# Designing a minibinder for FAD:protein FMN transferase

The starting design is a 92-residue minibinder that lays its β-strands against helices and loops of its target, the FAD:protein FMN transferase from the PVC group of bacteria.

Target sequence: MSYLYHTCLLLSTLSGNQQCTESEILHRYEFQEVHMGVQWRIVLYATDKPIANNASQIAFRRVKELNKVLSDYDPNSELNQLCQLSGPGKPVKVSPDLFQVLKRSQALSRETAGAFDVTISPVVRLWRRARRRKELPDSERLQAARDLVGYELMRLSEQNQTVELLKPGMRLDLGGIAKGYAADVAIRVLQEQGIDRVMIDASGDLSLGAPPPGSCGWKIGISSTDAPDAKIDRYLMLRDCAVATSGDAFQHVVINGTRYSHIVNPHTGLGLNDHSRVTVIAPDGITADSLASAISVLGPEKGIALLSQKPGTACLILRHEQDQLKSYESPCFSCFEASQTAP

Starting binder: MVKIKILFEKKTKDGSVSIKYQEDTDENADVHELIFFDRKYKGKSYWADLFYFRNYYFVDDDDNIYQFETKKDAFKKFLKVIKKLLKISDND

Folding the sequences together gives this model.
């Protein structure tokens, strides 16, 4: 049990039971919209409904704009327009948002020796077809797609804000990082509107600001199992951070008795064969989202070792091994758990 | 369960053409309905997929993804592309 959660709870009870007018002046509001292919939920605290409505609309509008920049599925997105200009000697000026995401993506690719690699898109697209048709990718097309993969084939110039894709036909997949980035931007937009007490839930990926009034954090339920209807049996107490989950319980295919995940190993060109769920806590959404994706490829040992160099991060990995569910935790994951008892 | 219905199929000296409808009744499946075109011609393969997953999608054999609000518009694009793919010959 963490003394930090115990101490925080004790301090709130030591307020002398004074009636806090601050908790009575903020009200809880909740808003829901579909963005980036998933449902987004914003829970925030504000003094009145007009302020809450206005702030949430500005945040959602910003997320909608980011989807036009970052979407793999929108052929007219800035991302896909960049990919249409692939080829050596063709640097493309890009928006600050796209440049930031690609810069962070390439940094993580270097740290993970390519286990995280946004240039994997040509292979990912073949696996999307494989899942639709319930058949393995064509071997010649798979090899051609693999020849277009390499994070070193993406050249960034910070001075010029340009991106160059060195081989014609290269494509980029930001599915492992874009939601986390968009949630970070949305949090900043809300904070600029004077809204600090906020939770953004993008289909289970959470980004958290200051806690609800009268609390030390947001109470977040997680499961020690990866079943679709798994019961919540652990609780985290979180603030000013993000939580992202990566897993393949619903996004896989079985072909000739072999299970293939929607998450592709860039080194093999194949969907992952293991059945796992990775939950990452990190200081911001872009870090949590991208690390969850990276750790899914790296596995428990290398994934946990990666976090030892990253302050404020923790992970929980649930992995099926020979029909048994195994749990792996980074050393400080339990430091985020909620206390069950008062002092 | 997956069920496949052949909408059109023809074998030729130089290859084959098919249009198939696939239905997946597994409630956990991502894609429940798929219409797909395949042509083999002198050792080369051409294909196109039309399906529903949150929206109507059409994917061509260069892996370009097109999104539509209606099934009618998606099917119209699908027909236009398969007509082009059927006309590929040695003179192209």
């Amino acid at each position: 049990m963490s003394y930090l959660y115990h101490t925080c709870l004790l301090l709130s009870t030591l307020s002398g039971n004074q009636q806090c007018t601050e908790s009575e002046i903020l009200h809880r509001y909740e808003f829901q919209e579909v963005h980036m292919g998933v449902q987004w939920r914003i829970v925030l605290y504000a003094t009145d409904k007009p302020i809450a409505n206005n702030a949430s609309q500005i945040a959602f509008r910003r997320v909608k704009e980011l989807n036009k920049v970052l979407s793999d599925y929108d052929p007219n997105s800035e991302l896909n327009q960049l990919c249409q200009l692939s080829g050596p000697g063709k640097p493309v000026k890009v928006s600050p948002d796209l440049f930031q995401v690609l810069k962070r993506s390439q940094a993580l690719s270097r740290e993970t020796a390519g286990a995280f690699d946004v240039t994997i898109s040509p292979v990912v697209r073949l696996w999307r077809r494989a899942r639709r048709r319930k058949e393995l990718p064509d071997s010649e097309r798979l090899q051609a797609a693999r020849d277009l993969v390499g994070y070193e084939l993406m050249r960034l110039s910070e001075q010029n804000q340009t991106v160059e894709l060195l081989k014609p036909g290269m494509r980029l997949d930001l599915g492992g990082i874009a939601k986390g980035y968009a949630a970070d931007v949305a949090i900043r937009v809300l904070q600029e509107q004077g809204i600090d007490r906020v939770m953004i839930d993008a289909s289970g990926d959470l980004s958290l600001g200051a806690p609800p009034p009268g609390s030390c954090g947001w109470k977040i339920g997680i499961s020690s199992t990866d079943a679709p209807d798994a019961k919540i049996d652990r609780y985290l107490m979180l603030r000013d951070c993000a939580v992202a989950t990566s897993g393949d319980a619903f996004q896989h295919v079985v072909i000739n008795g072999t299970r293939y995940s929607h998450i592709v190993n860039p080194h093999t060109g194949l969907g992952l064969n293991d059945h796992s769920r990775v939950t990452v806590i990190a200081p911001d959404g872009i870090t949590a989202d991208s690390l969850a994706s990276a750790i899914s490829v790296l596995g428990p040992e290398k994934g946990i070792a990666l976090l030892s160099q990253k302050p404020g991060t923790a992970c929980l990995i649930l992995r099926h091994e020979q029909d048994q569910l195994k749990s792996y935790e980074s050393p400080c994951f339990s430091c985020f758990e909620a206390s069950q008892t008062a002092p | 369960m997956v069920k496949i219905k052949i909408l059109f199929e023809k074998k030729t000296k130089d290859g084959s053409v098919s249009i198939k409808y696939q239905e997946d009744t597994d409630e956990n499946a991502d894609v429940h309905e798929l219409i797909f075109f395949d042509r083999k011609y002198k050792g080369k393969s051409y294909w196109a997929d039309l399906f529903y997953f949150r929206n109507y999608y059409f994917v061509d054999d260069d892996d370009n993804i097109y999104q539509f609000e209606t099934k009618k518009d998606a099917f119209k694009k699908f027909l236009k592309v398969i007509k082009k793919l059927l006309k590929i010959s040695d003179n192209d």

Much of the site is positively charged. Binder D24 forms a salt bridge with target K134, D38 with target R129 and R133, and D49 with target R132 and R133. The binder's L34, F36, W47 and F51 lie against these arginines, while its Y57 and I65 rest on target Y73. Nothing here is measured; every structure and outcome is a prediction.

## D60->E

Binder D60, in strand 5, has no lasting contact with the target. What does lengthening it to glutamate do?

The variant is predicted to bind far better and becomes the working design. E60 forms salt bridges with target R125 and R132, probably because the extra methylene brings its charge within reach. Other contacts shift too, with binder F58 now meeting target Y73.

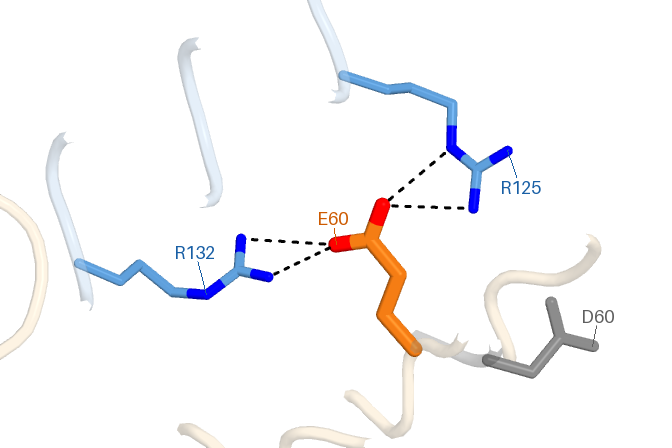
D60->E beside target R125 and R132, with the old binder laid onto the new pose, the old side chain gray, the new one orange and target residues blue. Dashes in these pictures mark polar contacts in a single prediction; some don't hold up in repeat predictions, and the text doesn't count them.

## D63->W and Y66->Q

Binder loop residue D63 grazes target R125 and R171, and binder Y66 in strand 6 has no consistent partner. How do tryptophan and glutamine compare?

Predicted affinity is about the same, so neither edit is kept. Q66 meets target P75, but W63 only skims the same arginines, suggesting that its large ring finds little to cover.

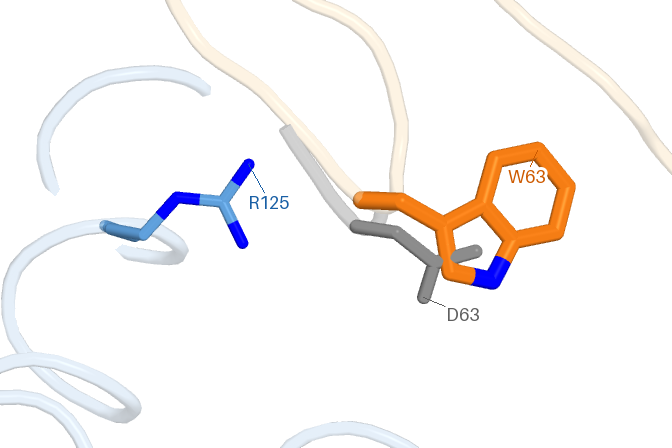
D63->W with target R125.

## R54->N, N55->D, F58->I and N64->G

In a binder loop, R54 rests on target G37, and N55 brushes target V34 and G37. Binder F58 lies against target Y73, and N64 has a backbone hydrogen bond to target R125. What follows from replacing all four?

The calculation shows no clear preference, and the working design stays. N54 still meets target G37, while D55, I58 and G64 make only faint contact. Binder Q67 gains packing against target P75, which may offset what is lost.

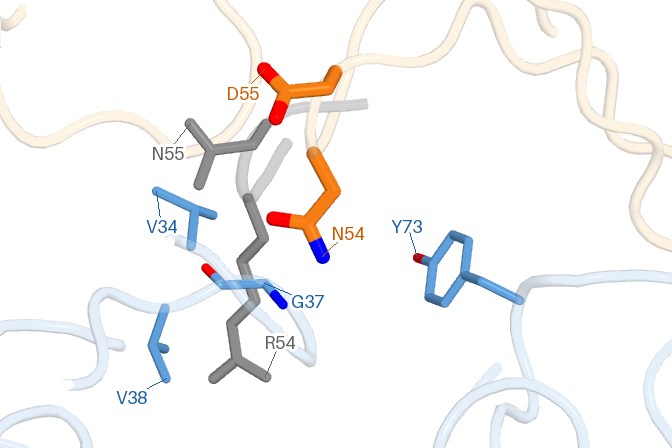
R54->N and N55->D with target V34, G37, V38 and Y73.

## F58->Y and Q67->R

Binder F58 sits against target Y73, while Q67 in strand 6 only skims target Y73, D74 and P75. Do an added hydroxyl and a positive charge matter here?

Together they bring a predicted gain, and both are carried forward. Y58 stays on target Y73, while R67 lies along target D74 and P75 and forms a salt bridge with D74. That charge pairing is a plausible cause, though neither edit is tested alone.

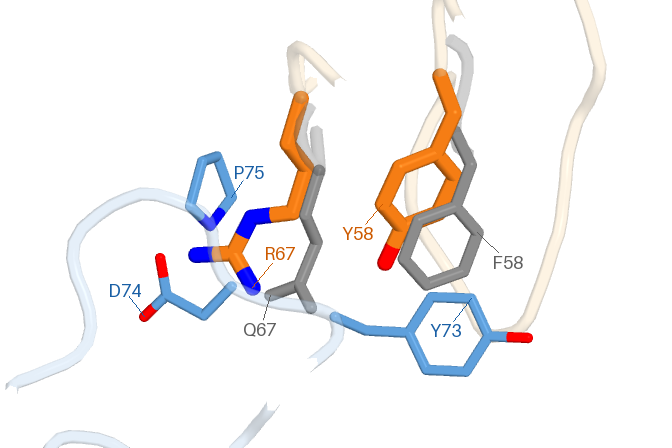
Q67->R and F58->Y with target Y73, D74 and P75.

## D30->P and Y58->L

Binder loop residue D30 forms a salt bridge with target R131, and Y58 contacts target Y73. How do proline and leucine fare in their places?

This variant is predicted to bind worse and is set aside. P30 cannot form the salt bridge, while L58 still reaches target Y73. The missing charge, a stiffer loop or the loss of the aromatic ring could each contribute.

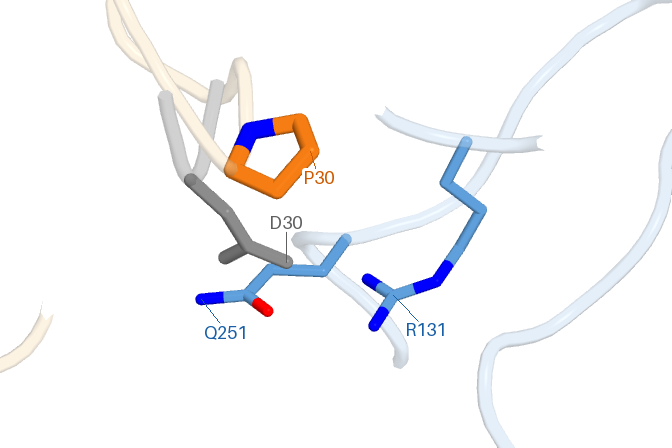
D30->P with target R131 and Q251.

## D61->E

Binder D61, in strand 5, has a backbone hydrogen bond to target R125. What happens when this aspartate is lengthened?

Predicted affinity is lower, so D61 stays. E61 has no stable contact, and hydrogen bonds from binder D62 to target R125 and from binder S45 to target R141 are lost. Since the charge is unchanged, the longer chain probably disturbs the local geometry.

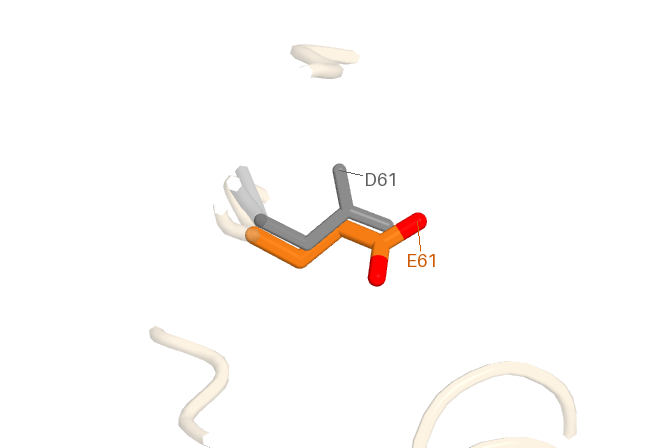
D61->E, with no target residue near enough to be drawn.

## D30->E, F36->Y, D61->N and I65->L

Binder D30 pairs with target R131, F36 in strand 3 lies on target R133, and D61 has its backbone bond to target R125. Binder I65 now only brushes target P75 and R125. What do these conservative edits add up to?

The calculation favors the set, which enters the working design. E30 adds packing to its salt bridge with target R131, and L65 settles against target Y73. Y36 and N61 preserve the earlier contacts. Closer packing may explain the gain, but no single edit can be credited.

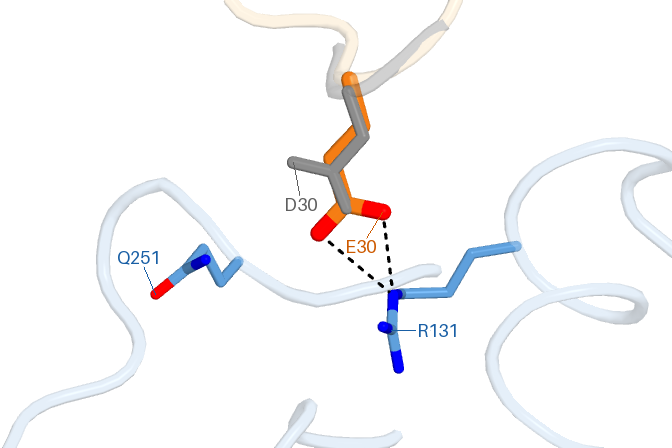
D30->E with target R131 and Q251.

## Y58->I and L65->I

From neighboring strands, binder Y58 and L65 both contact target Y73. What if each becomes isoleucine?

The result is a predicted loss, and the edits are dropped. I58 has no lasting contact, and I65 lies against target R125 instead. Withdrawing both from target Y73 is the likely cost, since isoleucine at 58 appears in an earlier variant without a net penalty.

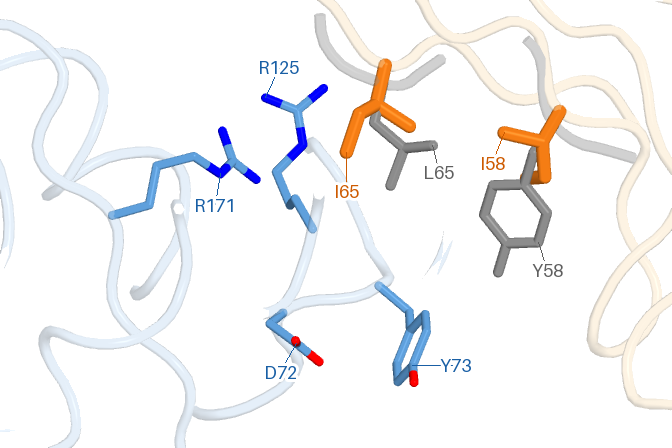
L65->I and Y58->I with target D72, Y73, R125 and R171.

## N28->Y

Binder N28 reaches from a loop to target F250. Does an aromatic side chain change anything?

The two designs are about level by the score, and N28 remains. Y28 also rests on target F250, so a ring apparently adds little to what asparagine provides.

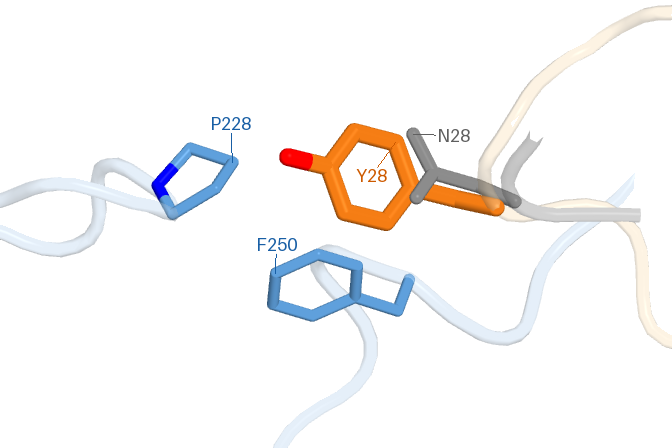
N28->Y with target P228 and F250.

## Y46->R, F51->M, E60->P and D63->N

In binder strand 4, Y46 grazes target R141 and F51 lies on target R132. Binder E60 bridges target R125 and R132, and D63 has a backbone hydrogen bond to target R171. How does the interface respond to these edits?

It is predicted to bind far worse, and the working design stands. M51 still meets target R132, but R46, P60 and N63 make only glancing contact. Losing the E60 salt bridges is a likely cause, and proline may also distort the strand, though the other edits could share the blame.

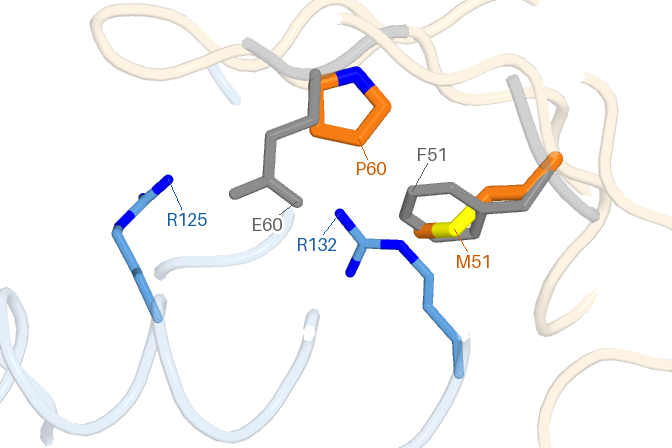
E60->P and F51->M with target R125 and R132.

## E30->S

Binder E30 lies along target R131 and pairs with its charge. What is the effect of a small, neutral serine?

Predicted affinity hardly moves, and E30 is retained. S30 has no persistent contact, which suggests that this salt bridge is worth little overall, perhaps because water competes for the charges.

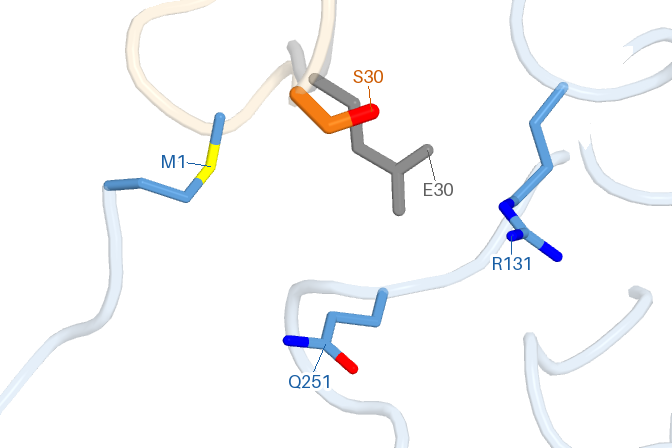
E30->S with target M1, R131 and Q251.

## L34->M, Y46->K, F51->V and E60->A

Binder L34 and F51 both rest on target R132, Y46 skims target R141, and E60 pairs with target R125 and R132. Where do these replacements leave the design?

The predicted loss is large, and none is kept. M34 and V51 still contact target R132 and K46 remains marginal, but A60 has no partner. Binder D49 also trades its salt bridge with target R133 for one with R129. The result again points to E60, although both variants that remove it also alter binder positions 46 and 51.

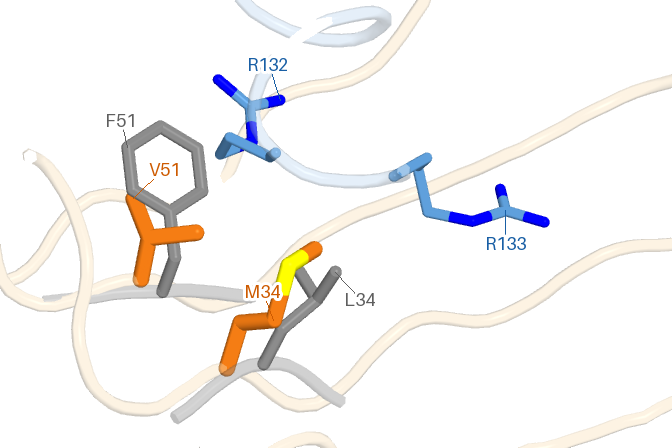
L34->M and F51->V with target R132 and R133.

## F53->Y

Binder F53, in strand 4, lies against target Y73. Does a hydroxyl on its ring make a difference?

The calculation rates the two alike, so F53 stays. Y53 keeps the same contact, suggesting that the shared ring does the work.

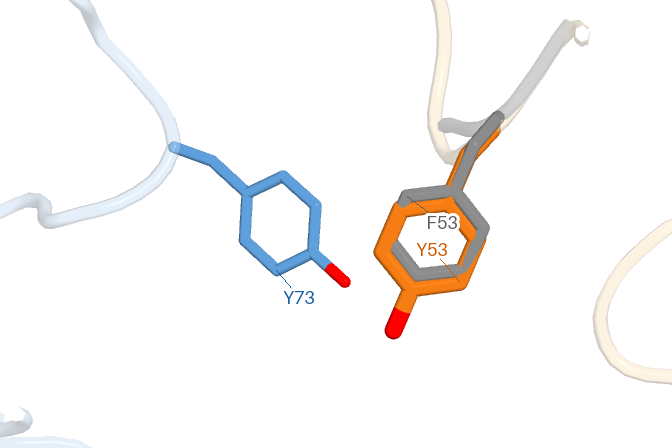
F53->Y with target Y73.

## N28->D, E30->R, L34->R and Y36->I

Binder N28 touches target F250 and E30 pairs with target R131, while strand 3 places L34 on target R132 and Y36 on target R133. What comes of changing the charges here and replacing the ring?

The variant is inferior by the score and is not adopted. D28 and R30 lose their partners, and binder V31 leaves target R132. R34 lies against target R132 and hydrogen-bonds to its backbone, and I36 still meets target R133. Repulsion between the added arginines and the target's own may contribute, but the edits are not separated.

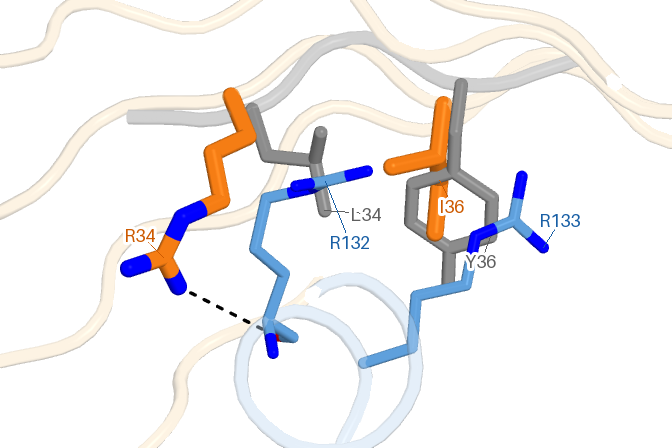
L34->R and Y36->I with target R132 and R133.

## The resulting design and what the target wants

The best design overall carries D30->E, F36->Y, F58->Y, D60->E, D61->N, I65->L and Q67->R. It is predicted to bind far better than the start, and its interface is modelled with confidence.

Final binder: MVKIKILFEKKTKDGSVSIKYQEDTDENAEVHELIYFDRKYKGKSYWADLFYFRNYYYVENDDNLYRFETKKDAFKKFLKVIKKLLKISDND

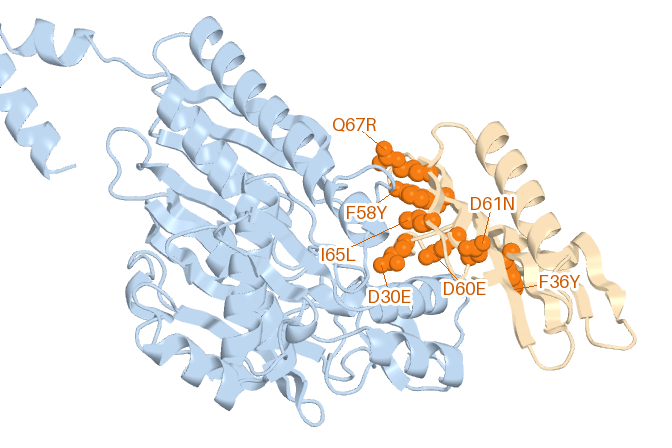
The whole final complex, with the target pale blue, the binder pale orange and side chains that differ from the start as orange spheres.

The predictions favor acidic side chains that reach the target's basic patch. The clearest case is glutamate at binder position 60, paired with target R125 and R132. Binder D24, D38, D49 and D62 extend that network, though none is varied. Around it, binder L34, Y36, W47 and F51 supply hydrophobic or aromatic surfaces for the target's arginines to lie on.

At the target loop from Y73 to P75, the favored arrangement has aromatic rings at binder positions 53 and 58, leucine at 65, and arginine at 67 facing target D74. The evidence for 58, 65 and 67 comes only from combined edits. Binder position 61 suits the shorter aspartate or asparagine, while 28 tolerates tyrosine and 30 tolerates serine.

The calculations disfavor glutamate at binder position 61, along with combinations that remove E60, withdraw both 58 and 65 from target Y73, or place arginines opposite target R131 and R132.